Student: The target is a universal stress protein from Rhodobacterales: MYKHILVPIAPDHNPQTGEAMEIAQSLLADGGKITAITVIEPIPGYVATYIPEGMAEQQREDMVAQLKADLGGVKNADAHLVTGHPGTVIVDYSNEHGIDCIVIASHKPELQDFFLGSTAARVVRHARCAVHVIR

The starting minibinder is: MKVLPPPLEWKKDGDYWTLHFLRDDKDKLWVALKRSNDKGELIFAKLFDPNGEEKDLTEEEYKKLINQ

Backbone model:
Amino acid sequence: MYKHILVPIAPDHNPQTGEAMEIAQSLLADGGKITAITVIEPIPGYVATYIPEGMAEQQREDMVAQLKADLGGVKNADAHLVTGHPGTVIVDYSNEHGIDCIVIASHKPELQDFFLGSTAARVVRHARCAVHVIR
Amino acid sequence: MKVLPPPLEWKKDGDYWTLHFLRDDKDKLWVALKRSNDKGELIFAKLFDPNGEEKDLTEEEYKKLINQ
């Protein structure tokens, strides 16, 4: 049983119905908490010049609000959105915030889930806490 | 190339932007950006490689890229 579990969530995934969230809840100690984390790619500066000023930040704010709303029914869970490389962010966050378990899919969605495959591998290799990998 | 979901989308002054992130076989990040007017007509579509070099795309090329 763990006191603080980190659950990475793909940006297009509903956290309430995710297998990873269900497993994290089953591994959680009494009085423990879950942090759902979504990592998004930064918009490169050379792309940003073609986009109206402030729209990237507004999009990020909207994504945070949506993630929090999607978690509204999950007991003892909070949401965090971070920009960066997914594997690096997840490992760094776990080290900086006292995470004692990461529950992560090594799932292989057919067309786009390179993020989850390579991310899970990086997390397993570099995390200093327990890692529960869902196949 | 693999398209990363979801795209980013927004609207300003009657125009629509769609931004897709993509990864190539070496896990390098590419960006496809499209801007359309309120009638759905293309204003521009661009593909940015991992080094920031840009290439204009036709609407057909853009659709082919993101619907793989």
């Amino acid at each position: 049983m763990y006191k603080h579990i980190l659950v990475p969530i793909a940006p297009d995934h509903n956290p309430q119905t995710g297998e990873a969230m269900e497993i994290a809840q089953s591994l959680l100690a009494d009085g423990g908490k879950i942090t759902a984390i979504t990592v998004i790619e930064p918009i490169p500066g050379y792309v940003a010049t073609y986009i109206p000023e402030g729209m990237a930040e507004q999009q990020r704010e909207d994504m945070v609000a949506q993630l929090k709303a999607d978690l509204g029914g999950v007991k003892n869970a909070d949401a965090h959105l971070v920009t960066g490389h997914p594997g690096t962010v997840i490992v760094d966050y776990s080290n900086e915030h006292g995470i004692d378990c990461i529950v992560i899919a090594s799932h292989k969605p057919e067309l786009q889930d390179f993020f989850l495959g390579s991310t899970a591998a990086r997390v397993v290799r570099h995390a200093r806490c327990a890692v529960h990998v869902i196949r | 190339m693999k398209v990363l979901p979801p795209p980013l989308e927004w609207k300003k002054d009657g125009d629509y932007w769609t931004l897709h992130f993509l990864r190539d076989d070496k896990d390098k990040l590419w960006v496809a950006l499209k801007r359309s007017n309120d009638k759905g007509e293309l204003i521009f579509a661009k593909l940015f490689d991992p080094n920031g070099e840009e290439k204009d795309l036709t609407e057909e090329e853009y659709k082919k890229l993101i619907n793989q």

Tutor: Every structure and outcome here is computed by a prediction model, not measured in an experiment.

Student: What does K2R+W17Y+F21Y do to the binder?

Tutor: At the start, Lys2 grazes target Gln112 and Asp113, Trp17 rests on target Pro52, and Phe21 covers target Glu41, Pro42 and Ile43. Predicted binding is about the same, so the start remains our baseline. Tyr17 adds target Ile51, while Tyr21 hydrogen-bonds to the target backbone but loses Ile43. Gains and losses may cancel.

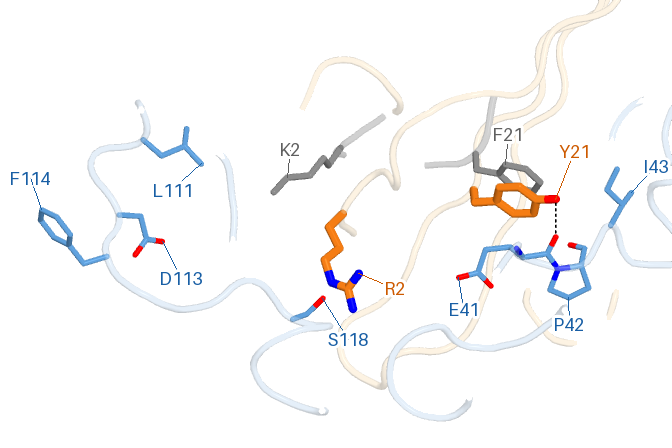
F21Y and K2R with target Glu41, Pro42 and Ser118, showing old side chains in gray, new ones in orange and target residues in blue. The close-ups each come from a single predicted structure, whose polar contacts are dashed; some don't hold up in repeat predictions, and the text doesn't count them.

Student: And K2Q alone?

Tutor: Lys2 only skims the target, and replacing it gives a comparable predicted binder, which is not kept. Gln2 hydrogen-bonds to target Ser118, perhaps gaining little over bonding with water.

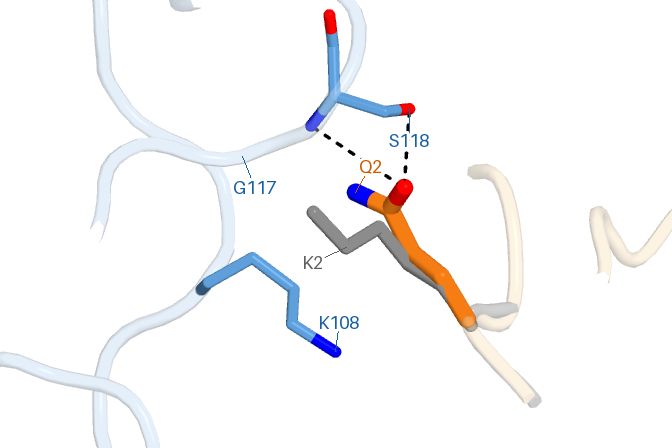
K2Q near target Lys108, Gly117 and Ser118, with the old binder overlaid on the new pose.

Student: What about V3T+K46E?

Tutor: Val3 has no lasting target contact, and Lys46 lies against target Tyr50. The prediction hardly moves, and the baseline stays. Thr3 finds no partner, Glu46 only brushes that tyrosine, and the pose shifts. Binder Trp10 now reaches the same ring, possibly compensating.

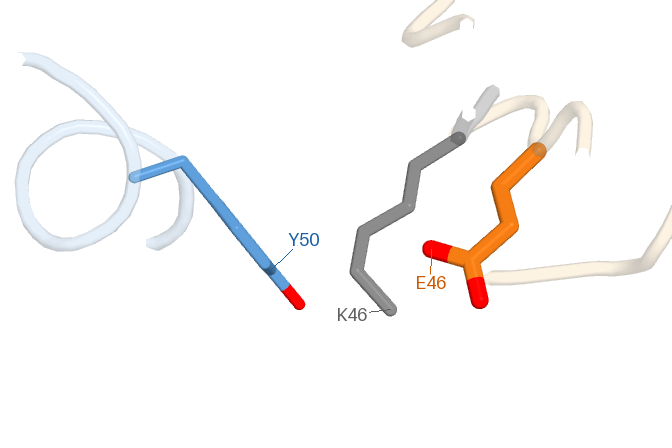
K46E beside target Tyr50.

Student: How does P7K+W10R fare?

Tutor: Pro7 makes no steady contact, while Trp10, in the first strand, touches target Ile51 and Met55. This variant is a better predicted binder and becomes the baseline. Arg10 lies along target Pro52 and Met55, and Lys7 grazes target Gln59. A long side chain with a charged tip may suit position 10, but neither mutation is tested alone.

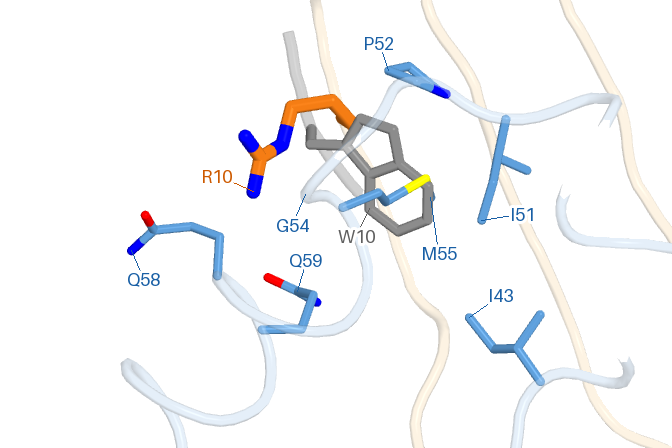
W10R among target Ile51, Pro52, Met55 and Gln59.

Student: What happens with R23K+F44V+F48H?

Tutor: Arg23 forms a salt bridge with target Glu41. In the fourth strand, Phe44 meets target Tyr50, and Phe48 meets target Tyr46, Val47 and Tyr50. The result is a far poorer predicted binder and is dropped. Lys23 keeps the bridge and His48 keeps its neighbours, but Val44 loses contact. Smaller or more polar side chains probably cover this hydrophobic patch less well, though no single mutation can be blamed.

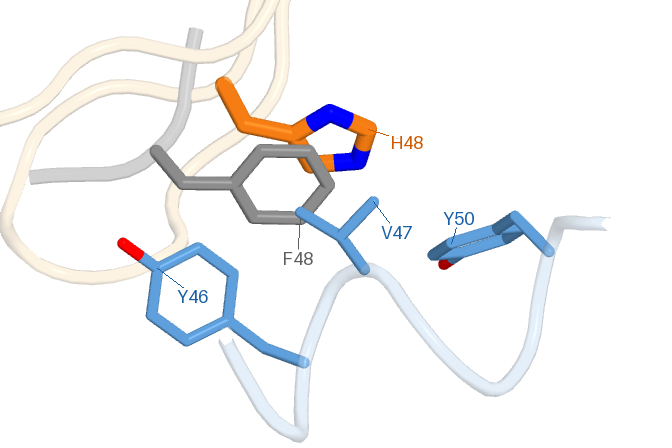
F48H with target Tyr46, Val47 and Tyr50.

Student: And L8M?

Tutor: Leu8 sits against target Ile43 and Gln59. Predicted binding is essentially unchanged, so leucine stays. Met8 touches the same pair, as one might expect from a similarly sized hydrophobic residue.

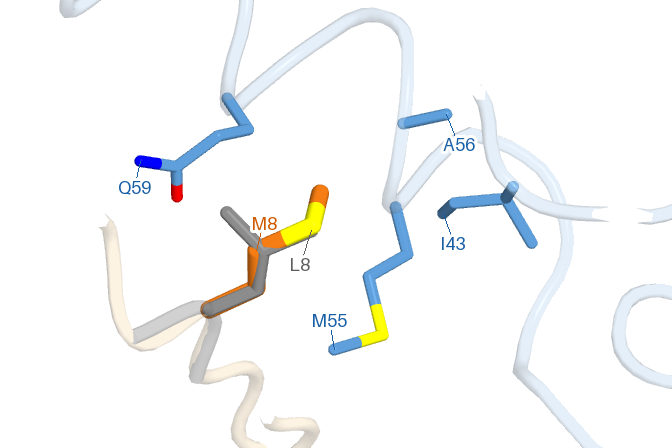
L8M with target Ile43, Met55 and Gln59.

Student: What does E9L+K12F do?

Tutor: Glu9 lightly contacts target Met55 and Gln59, and Lys12 brushes target Pro52. The pair makes a poorer predicted binder and is discarded. Phe12 settles onto target Pro52 and Met55, while Leu9 has no steady partner. Binder Arg10 gains a salt bridge to target Asp62 but leaves Pro52, and binder Trp17 loses a hydrogen bond to the backbone of target Tyr50. The new ring may be displacing its neighbours.

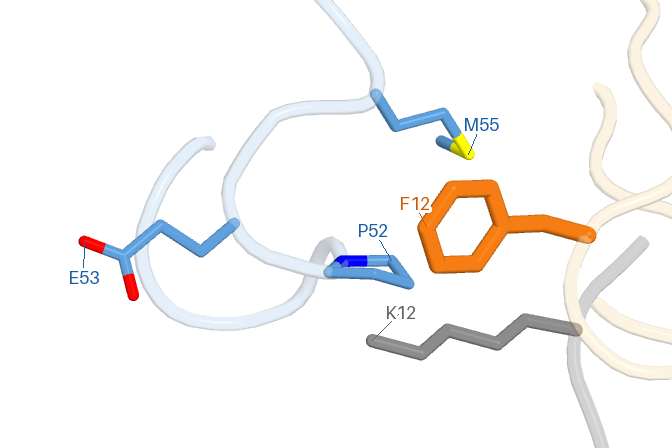
K12F near target Pro52, Glu53 and Met55.

Student: How about L8F+E54K?

Tutor: Leu8 touches target Ile43 and Gln59, and Glu54, in the fifth strand, leans on target Tyr50 and hydrogen-bonds to it. This is a similar predicted binder, and the baseline holds. Phe8 adds target Ala56, and Lys54 preserves both interactions with the tyrosine, suggesting that charge matters little there.

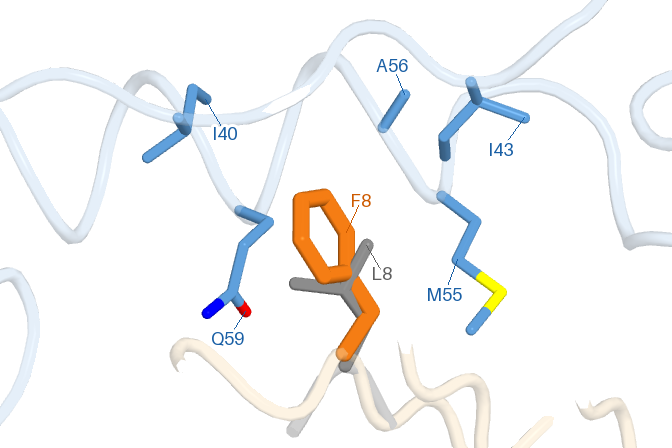
L8F with target Ile43, Ala56 and Gln59.

Student: What comes of P6Q?

Tutor: Pro6, in the loop before the first strand, contacts target Pro11, Ile40 and Met63. Glutamine gives a better predicted binder and joins the baseline. Gln6 retains the first two contacts and reaches target Glu41, hydrogen-bonding to its backbone. Proline has no donor for such a bond, which plausibly explains the gain.

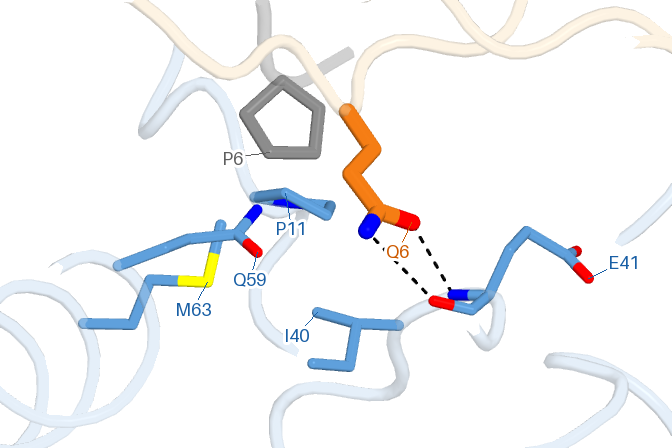
P6Q with target Pro11, Ile40 and Glu41.

Student: And L8M+W17Y on that baseline?

Tutor: Leu8 now meets target Met55 and Gln59, and Trp17, in the second strand, covers target Ile51, Pro52 and Met55. Predicted binding stays level, so neither mutation is adopted. Met8 adds target Ile43 as binder Phe21 loses it, perhaps an even trade, and Tyr17 keeps the tryptophan's partners.

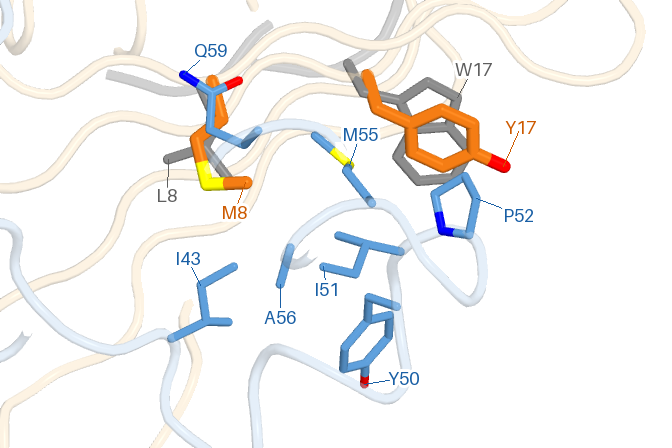
W17Y and L8M with target Ile43, Ile51, Pro52 and Met55.

Student: What about W17Y by itself?

Tutor: Trp17 starts on that same target patch. The variant is an equivalent predicted binder, leaving the baseline unchanged. Tyr17 still covers target Ile51, Pro52 and Met55, so a smaller aromatic seems sufficient.

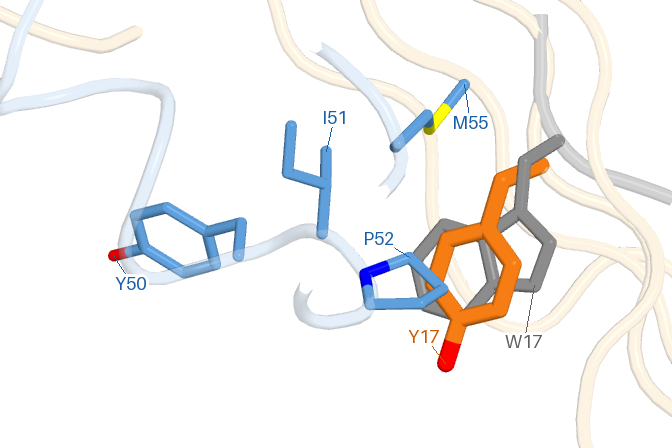
W17Y beside target Ile51, Pro52 and Met55.

Student: How does P5A+L8F+L19F turn out?

Tutor: Pro5 touches target Pro11 and Asp12, Leu8 target Met55 and Gln59, and Leu19 target Ile43 and Val47. The prediction is much the same, and nothing carries forward. Ala5 moves to target Glu41, Phe8 keeps only target Gln59, and Phe19 switches to target Ile51 and Met55. Contacts seem to be redistributed without net benefit.

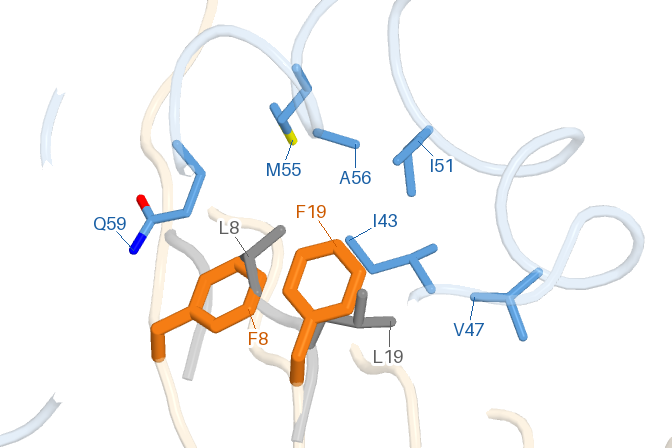
L19F and L8F among target Ile43, Ile51, Met55 and Gln59.

Student: And L8M+L29I+D49Y?

Tutor: Leu8 contacts target Met55 and Gln59, Leu29 touches target Glu41, and the backbone of Asp49 hydrogen-bonds to target Tyr46. The combination is a better predicted binder, and all three mutations enter the baseline. Met8 adds target Ile51, Ile29 keeps its partner, and Tyr49 only skims target Tyr46. Binder Arg10 gains contact with target Gln58 and a hydrogen bond to target Gln59. A better seated first strand may be the reason, but L8M alone was neutral earlier, so the credit cannot be assigned.

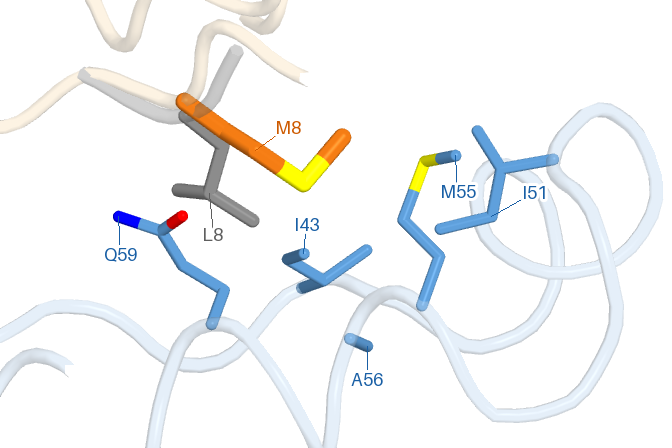
L8M with target Ile51, Met55 and Gln59.

Student: What does Q6G+R10F do?

Tutor: Gln6 bonds to the backbone of target Glu41. Arg10 runs along target Met55, Gln58 and Gln59, hydrogen-bonding to the last, and forms a salt bridge with target Asp62. Replacing both yields a poorer predicted binder, which is set aside. Gly6 merely grazes target Pro11 and Asp12. Phe10 touches target Ile51, Met55, Ala56 and Gln59, but that apparently cannot make up for the polar bonds lost at both positions.

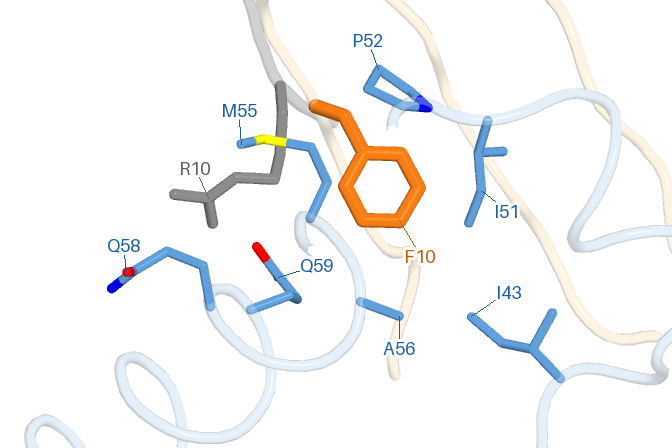
R10F among target Ile51, Met55, Ala56 and Gln59.

Student: And L19F alone?

Tutor: Leu19, in the second strand, rests on target Ile43. The variant is a poorer predicted binder, so leucine remains. Phe19 keeps that contact, but binder Met8 loses target Ile51 and binder Phe44 loses target Tyr50. The ring may crowd this particular arrangement, since it was tolerated earlier alongside different residues.

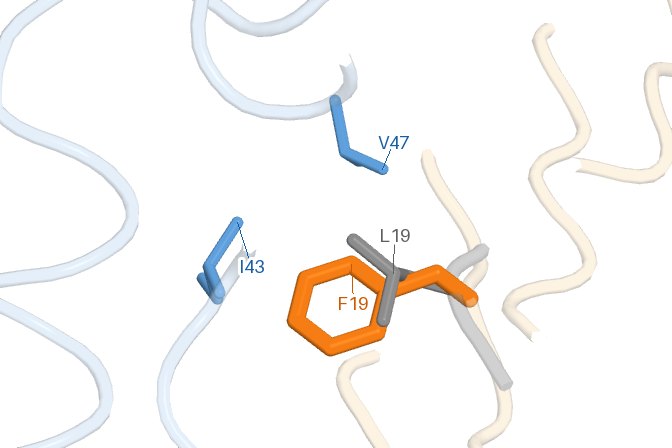
L19F beside target Ile43 and Val47.

Student: What about K7L+G52A+E54D?

Tutor: Lys7 bonds through its backbone to target Gln59, Gly52 brushes target Tyr46, and Glu54 hydrogen-bonds to target Tyr50. This is a poorer predicted binder and is not kept. Leu7 retains the backbone bond and Ala52 sits against target Tyr46, but Asp54 loses its hydrogen bond. Aspartate may be too short where glutamate and lysine both reach, though the other mutations could contribute.

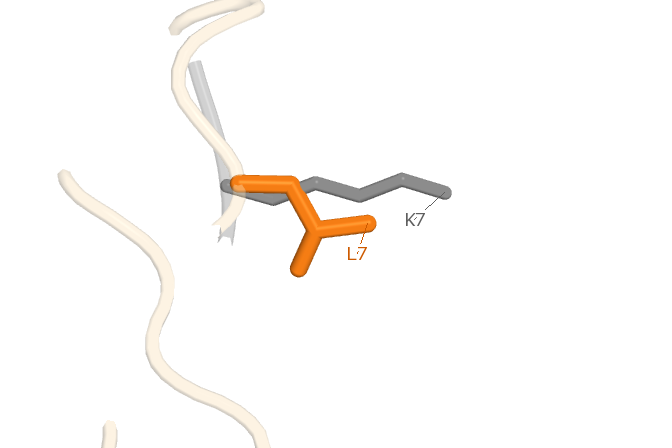
K7L, with no target residue close enough to be drawn.

Student: Which design is best overall?

Tutor: The one carrying P6Q+P7K+L8M+W10R+L29I+D49Y is a far better predicted binder than the start, with a confidently modelled interface: MKVLPQKMERKKDGDYWTLHFLRDDKDKIWVALKRSNDKGELIFAKLFYPNGEEKDLTEEEYKKLINQ

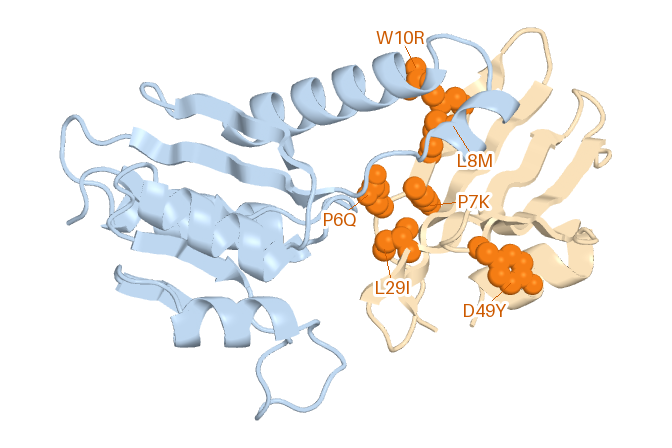
The final complex, with the target pale blue, the binder pale orange and side chains that differ from the start as orange spheres.

Student: So what does this target want from a binder?

Tutor: The predictions favor hydrophobic cover over the target stretch from Ile43 to Met55. Binder Phe44 and Phe48 meet target Tyr50, while binder Leu19, Phe21, Val31 and Leu33 line the neighbouring surface. Position 17 accepts tryptophan or tyrosine, and position 8 tolerates several hydrophobic side chains.

Around that patch, they favor long polar side chains on the binder: Gln6 for the backbone of target Glu41, Arg10 for target Gln59 and Asp62, and enough length at 54 to reach target Tyr50. Binder Arg23 pairs with the charge of target Glu41.

They disfavor variants that strip those polar bonds, replace the fourth-strand phenylalanines with smaller or more polar residues, or put a bulky ring at 12 or, in the best design, at 19. Most of these warnings come from combined mutations, so they are less certain for any one position.